Shaping a minibinder against a DUF2541 protein

The starting design is a helical minibinder of 66 residues. It rests its second and third helices on the strands and neighbouring loops of its target, a DUF2541 domain-containing protein from Sphingomonadales.

Target sequence: MKILPFLVLSLGATALGTATAAQAQAGWRTVGYKTVSRGSDRDTINLRGNMRDRQIRVCALNRPIHFTRLTVRFQNGGVQDLPVRRILNAGTCTAPQKLNGQRRNIAAVNMTYSRFAPGTLPIIRVQAR

Starting binder: MSEKERRVRELVAELERLLREGKPDEVIRIADERGLFFPEVYGRLSEESQRKIRDRLDAAQEALEQ

Computed backbone of the complex, before any changes:
Amino acid sequence: MKILPFLVLSLGATALGTATAAQAQAGWRTVGYKTVSRGSDRDTINLRGNMRDRQIRVCALNRPIHFTRLTVRFQNGGVQDLPVRRILNAGTCTAPQKLNGQRRNIAAVNMTYSRFAPGTLPIIRVQAR
Amino acid sequence: MSEKERRVRELVAELERLLREGKPDEVIRIADERGLFFPEVYGRLSEESQRKIRDRLDAAQEALEQ
């Protein structure tokens, strides 16, 4: 009589994560948040920049945002313009953008945007991987 | 009620409670970890709760600029 080994690993389907796991499934880490400054058409999001990243994206959380310019500044002082083409709807992000030089420490994101209608200030989320 | 709607309602209630308890850092961490900082979730928070989140995010940015 043989006893079967019961080393059963509980393997959940990787596609069935929570909303938190949805970010983890995409491999994106949030590296900074910023509420848009009242009365300004530009802002800077400072990032912790404690990891080397290959890609960046910028997300509009609570309101649509029309970026007219996005620039990444690296820890070593280099800069990179990111293409911007359309309004980001609330709850969406830019397409992933590859960082120049493969893996970089991001220091900041500089943003310029179209005017917002009066109301709640937009919140921006920056993600990297 | 769908599973998503139930989860959203439960999350909103949890976030509102944490904000009333003066724990905005935990709210931001949960929103990041659970990926539930969707417009529907944030939009259901009271104006005061939204302000507490904005104030904490602004304070975090000021600290990074040091």

From helix 2, binder Ile28 leans on target Tyr33, and binder Asp32 hydrogen bonds to target Thr30 and Tyr33. Helix 3 places Leu57 against the same tyrosine and runs on toward target Asn46. Every structure and outcome here is a computational prediction, not a measurement. Each trial makes one or more swaps in the parent, meaning the best design so far.

What happens when binder Asp32 goes to Trp and Gly35 to Thr?

Result: The pair comes out behind in the prediction. The variant cannot be placed reliably on the target. Losing the aspartate's hydrogen bonds to target Thr30 and Tyr33 is a plausible cause, though either swap could be responsible.

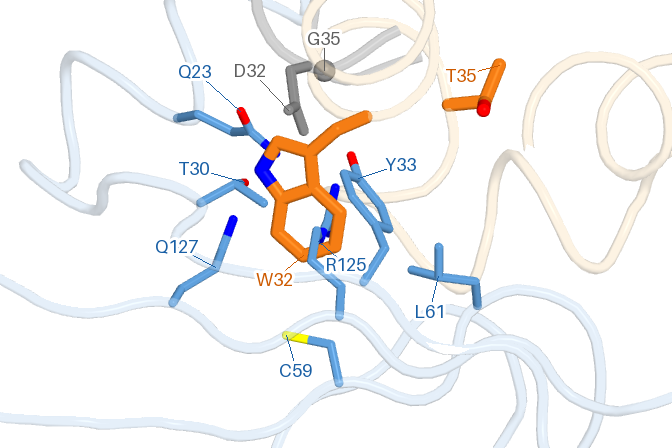
Binder Asp32 to Trp and Gly35 to Thr, overlaid on the parent's pose near target Thr30, Tyr33 and Arg125, with old side chains gray, new ones orange and target residues blue. Throughout, dashed lines are the polar contacts of just the one model drawn; only those that persist from model to model count as bonds in the text.

How does the binder fare with Arg34 to Phe and Arg54 to Ser?

Result: It comes out about level, so the parent stays. Binder Phe34 finds hydrophobic partners in target Val8 and Leu9, while the short Ser54 gives up most of the arginine's packing on target Thr35. The pose moves, and gains and losses may cancel.

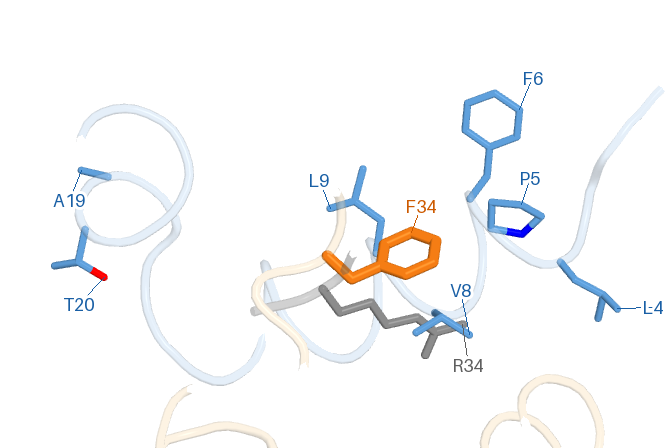
Binder Arg34 to Phe, with target Val8, Leu9 and Thr20.

What about binder Leu36 to Ala together with Arg54 to Phe?

Result: This variant falls behind in the prediction. Binder Arg54 had rested on target Thr35, whereas Leu36 had no lasting partner on the target. With no dependable pose for the variant, the contacts cannot say which swap hurts.

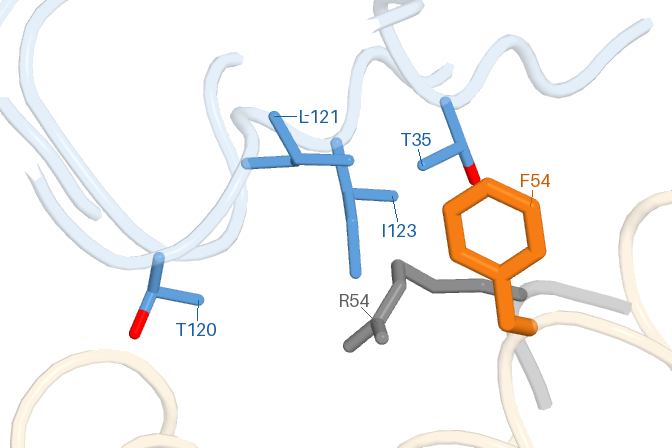
Binder Arg54 to Phe, near target Thr35 and Ile123.

Does shortening binder Glu33 to Asp make a difference?

Result: The prediction is roughly a tie, and the swap is not kept. Binder Glu33 had a backbone hydrogen bond to target Thr20, while Asp33 only grazes target Ala21 in a shifted pose. The length of this acidic side chain seems to matter little.

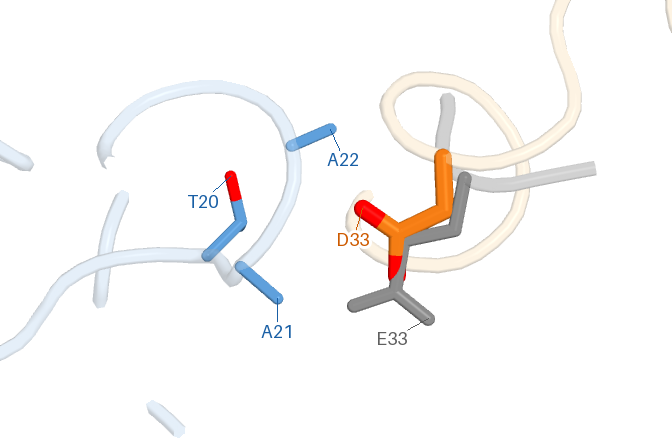
Binder Glu33 to Asp near target Thr20 and Ala21, with the parent overlaid on the new pose.

What follows from binder Ile28 to Thr and Arg54 to Ser?

Result: The design comes out behind in the prediction. Its placement on the target is uncertain. Since Ser54 was tolerated alongside Phe34, suspicion falls on putting polar threonine where isoleucine covered target Tyr33, although that swap is not tested alone.

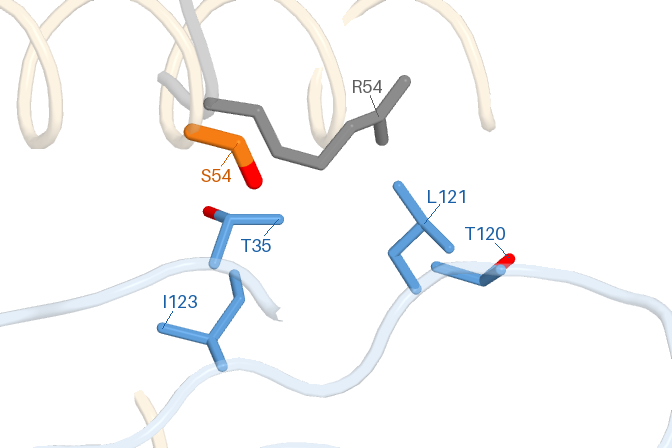
Binder Arg54 to Ser, beside target Thr35 and Ile123.

How do binder Ile30 to Trp and Leu64 to Phe compare with the parent?

Result: They finish about even, and the parent is retained. Binder position 30 makes no consistent contact with either side chain. Binder Leu64 had nestled against target Asn46, Leu47 and Arg48, while Phe64 merely brushes that area, so the added bulk appears to buy nothing.

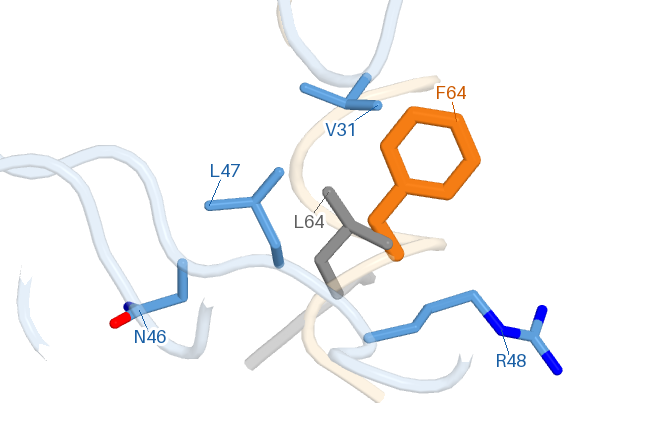
Binder Leu64 to Phe, with target Val31, Asn46 and Arg48.

What if binder Glu33 to Asp is paired with Gly35 to Phe?

Result: This pair comes out far ahead in the prediction and becomes the parent. Glycine offered no side chain, whereas Phe35 lays a ring against target Thr20. The binder resettles, bringing its Ala31 and Phe37 onto target Tyr33 and forming a hydrogen bond between the backbones of binder Phe37 and target Asn62. Because Asp33 alone changed little, the phenylalanine probably drives the gain.

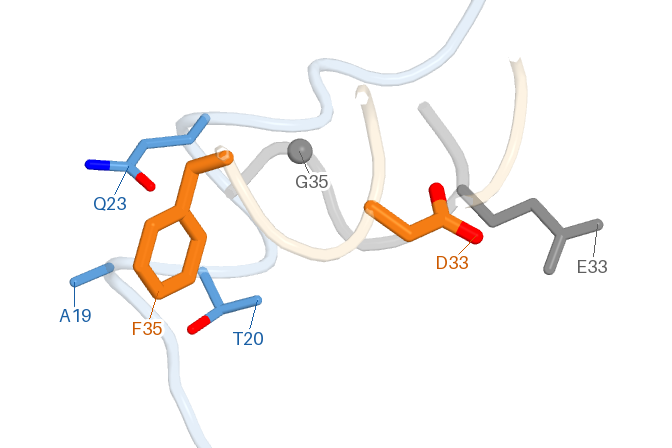
Binder Glu33 to Asp and Gly35 to Phe, near target Ala19, Thr20 and Gln23.

Where do binder Gln50 to Leu and Leu57 to Asn lead?

Result: They land far behind in the prediction. No trustworthy pose emerges. Leucine's side chain cannot replace the hydrogen bond from binder Gln50 to target Thr120, and asparagine is a polar substitute for the leucine on target Tyr33. Either mismatch could explain the drop.

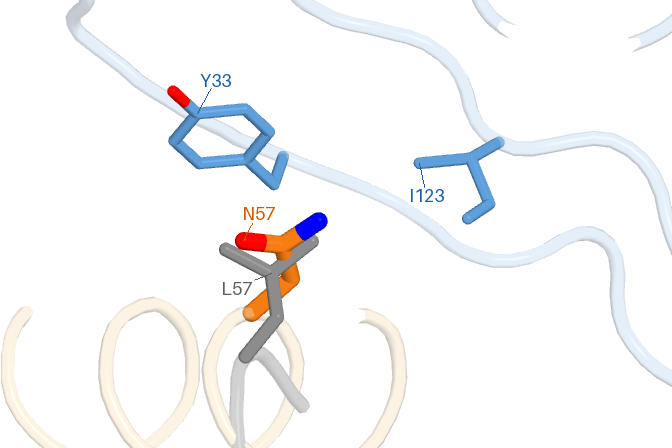
Binder Leu57 to Asn, with target Tyr33 and Ile123.

What does binder Phe38 to Ser do on its own?

Result: It puts the design far behind in the prediction. Neither residue holds a steady contact with the target, so direct contacts do not explain this. The pose shifts and binder Asp32 loses its packing against target Tyr33, suggesting that the ring may help hold helix 2 in position.

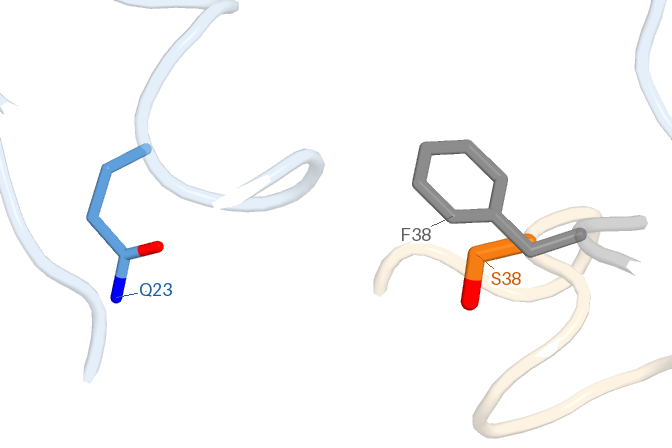
Binder Phe38 to Ser, shown with target Gln23.

How is binder Gln61 to Glu received?

Result: The variant comes out far behind in the prediction. Binder Gln61 lay against target Gly32 and Tyr33 and hydrogen bonded to the tyrosine's backbone, while the variant has no clear pose. Glutamate has a similar shape but cannot donate a hydrogen bond, and its charge may be costly so close to the target's backbone.

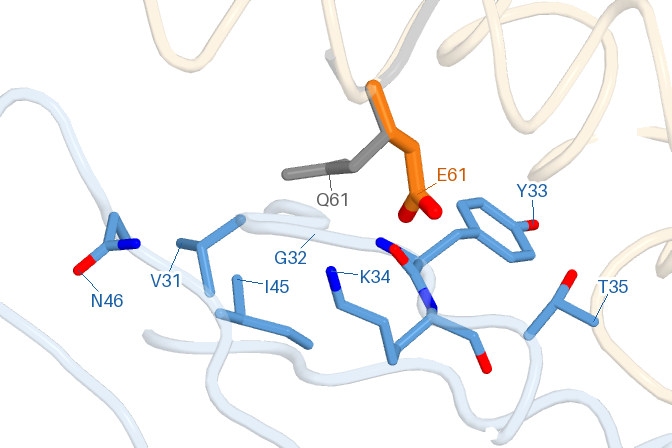
Binder Gln61 to Glu, overlaid on the parent's pose near target Gly32, Tyr33 and Lys34.

And binder Phe38 to Leu with Glu65 to Arg?

Result: The prediction leaves this pair far behind. Binder Glu65 formed a salt bridge with target Lys34, so arginine would put like charges together. The variant cannot be positioned with confidence, however, and removing the ring at binder position 38 could matter as much.

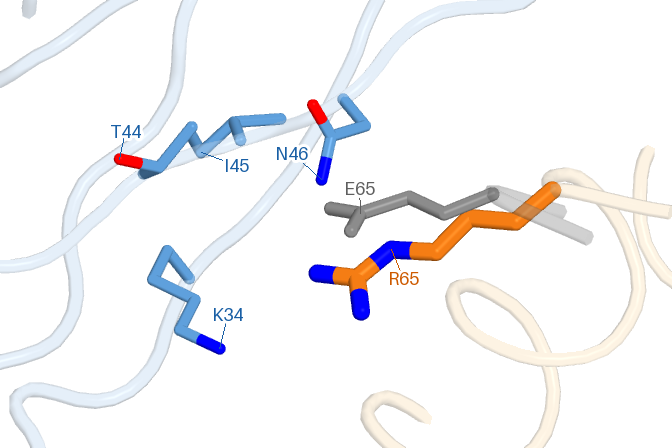
Binder Glu65 to Arg, near target Lys34 and Asn46.

What comes of changing binder Pro39 to Ala?

Result: Alanine comes out ahead in the prediction and is carried forward. The proline sat against target Ala90, while alanine only skims the nearby loops. The binder shifts so that its Phe35 meets target Cys59 and Leu61, though its Phe37 loses packing. Alanine suits a helix better than proline and may let this one seat more comfortably.

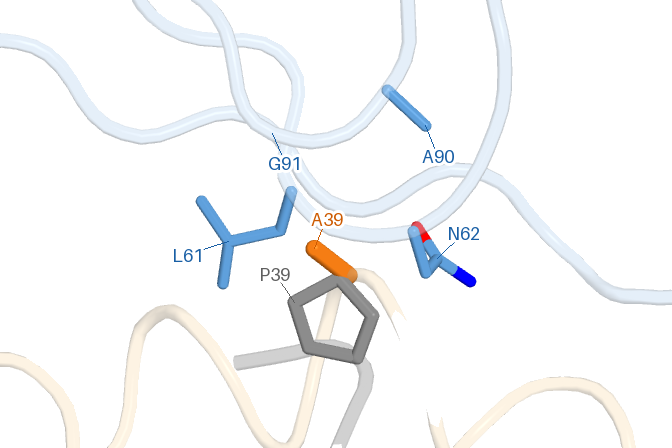
Binder Pro39 to Ala, with target Leu61, Asn62, Ala90 and Gly91.

How do binder Ile28 to Leu, Asp32 to Glu and Leu36 to Gln behave together?

Result: The trio comes out far behind in the prediction. Binder Leu28 loses the isoleucine's hold on target Thr30 and Tyr33. Binder Glu32 keeps hydrogen bonds to both and the salt bridge to target Arg125, and Gln36 hardly reaches target Gly91. Binder Ala31 also leaves target Tyr33, so the polar links may survive at the expense of close packing.

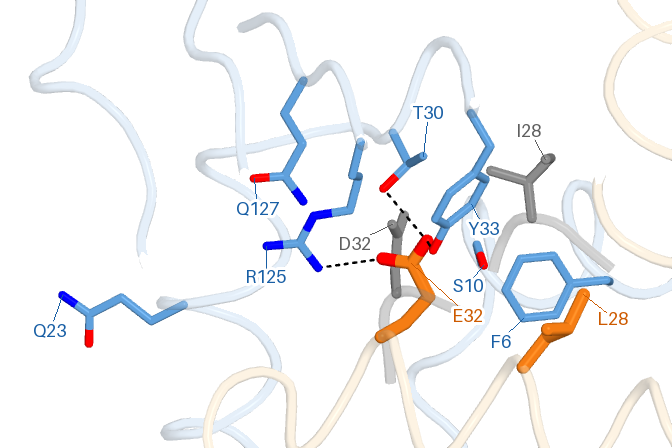
Binder Asp32 to Glu and Ile28 to Leu, near target Thr30, Tyr33 and Arg125.

What is the effect of binder Asp32 to Val with Phe38 to Tyr?

Result: This design trails far behind in the prediction. It has no reliable pose. Valine cannot reproduce the aspartate's side-chain hydrogen bonds or salt bridge, and tyrosine adds a hydroxyl where binder Phe38 now touches hydrophobic target Leu61 and Ile123. Both could contribute.

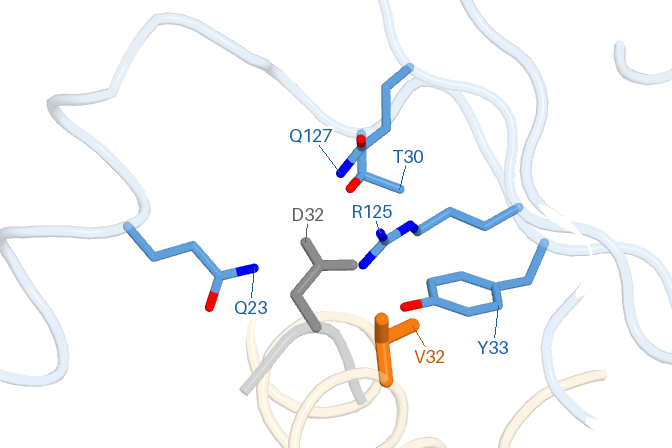
Binder Asp32 to Val, overlaid on the parent's pose beside target Thr30, Tyr33 and Arg125.

What does binder Asp32 to Glu do alone?

Result: It comes out far behind in the prediction. The charge is unchanged, yet one extra methylene leaves the pose unresolved. The site formed by target Thr30, Tyr33 and Arg125 seems to need aspartate's shorter reach, which could also account for the earlier triple swap's decline.

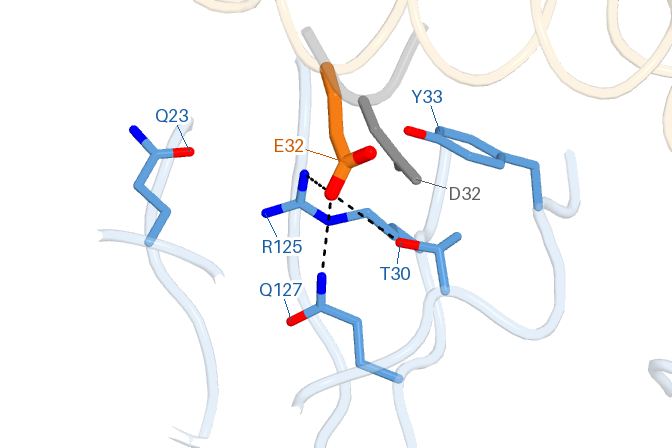
Binder Asp32 to Glu, with target Thr30, Tyr33 and Arg125.

What happens with binder Gln61 to Gly and Glu65 to Gln?

Result: The pair moves ahead in the prediction, making a new parent. Glycine gives up the hydrogen bond to the backbone of target Tyr33, while Gln65 rests on target Asn46 as glutamate did. Elsewhere, binder Phe35, Leu36 and Arg54 gain packing on target Ala60, Gly91 and Thr35, respectively. Neither swap can take sole credit, but Gln61 is dispensable here, so the earlier trouble with Glu61 may lie in its charge.

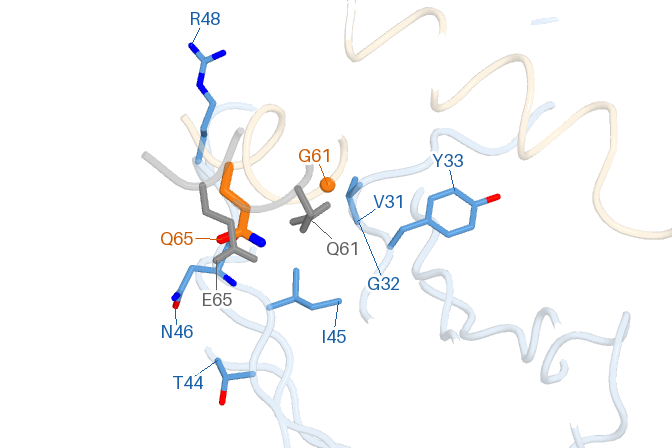
Binder Gln61 to Gly and Glu65 to Gln, near target Gly32, Tyr33 and Asn46.

How does the binder respond to Ile28 to Val, Arg34 to Asn and Leu36 to Gln?

Result: It comes out ahead in the prediction, and all three swaps are kept. Valine, branched near the backbone like isoleucine, preserves the packing on target Thr30 and Tyr33. Binder Gln36 turns a simple touch on target Gly91 into a hydrogen bond to its backbone, while binder position 34 has no regular partner before or after. The new bond is an appealing explanation, but it is not isolated.

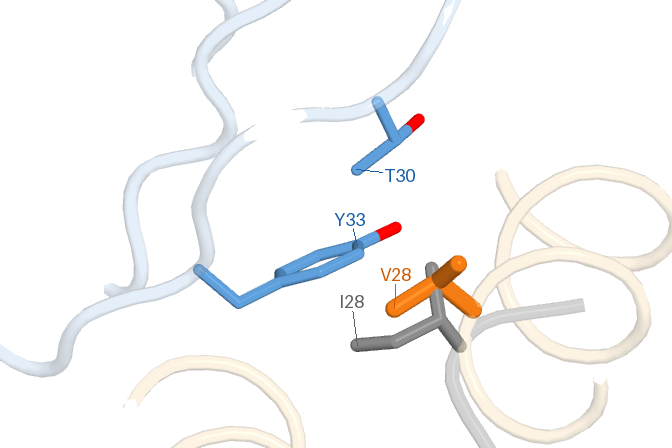
Binder Ile28 to Val, beside target Thr30 and Tyr33.

What about binder Tyr42 to Thr and Asp58 to Pro?

Result: These swaps come out far behind in the prediction and are dropped. Binder Tyr42 spanned target Asn62, Thr120 and Ile123, whereas threonine scarcely reaches the asparagine. Binder Pro58 touches target Tyr33 and Lys34 but forfeits the aspartate's hydrogen bonds to target Thr35, and it may also distort helix 3.

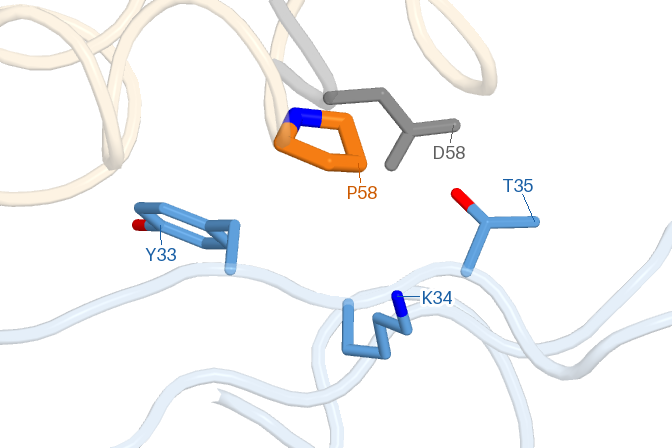
Binder Asp58 to Pro, with target Tyr33, Lys34 and Thr35.

The best design overall combines Ile28 to Val, Glu33 to Asp, Arg34 to Asn, Gly35 to Phe, Leu36 to Gln, Pro39 to Ala, Gln61 to Gly and Glu65 to Gln. It comes out far ahead of the start in the prediction, with a confidently modelled interface.

Final binder: MSEKERRVRELVAELERLLREGKPDEVVRIADDNFQFFAEVYGRLSEESQRKIRDRLDAAGEALQQ

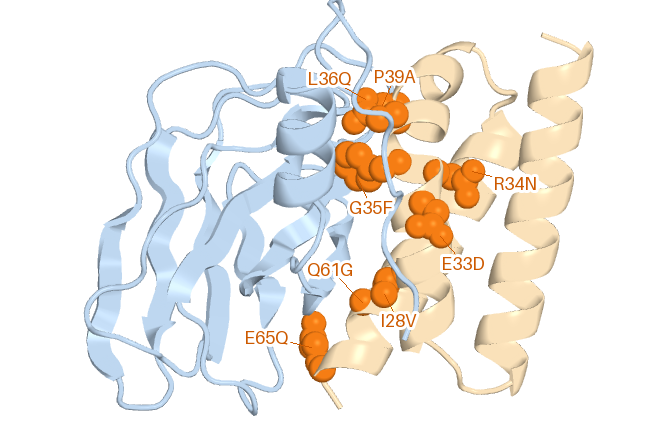
The whole final complex, with the target pale blue, the binder pale orange and side chains that differ from the start as orange spheres.

The predictions favor a binder that surrounds target Tyr33 with hydrophobic side chains, here Val28, Ala31, Phe35 and Leu57. The aromatic ring at binder position 35 also reaches target Cys59, Ala60, Leu61, Gly91 and Arg125. Next to this cluster, they favor aspartate specifically at binder position 32, hydrogen bonding to target Thr30 and Tyr33 and pairing with target Arg125.

Further along helix 2, the preferred pattern is Phe38 against target Leu61, alanine in place of proline at 39, and, on less direct evidence, Gln36 bonding to target Gly91 and Tyr42 covering target Asn62, Thr120 and Ile123. On helix 3, the best design holds target Thr35 with Arg54 and Asp58, and target Asn46 with Gln65.

The clearest things to avoid in the binder are glutamate at 32 or 61 and serine at 38, each of which falls far behind on its own. Polar residues at 28 or 57, a small residue at 42, proline at 58 and arginine at 65 also look unfavorable for predicted binding, though each is seen only alongside another swap.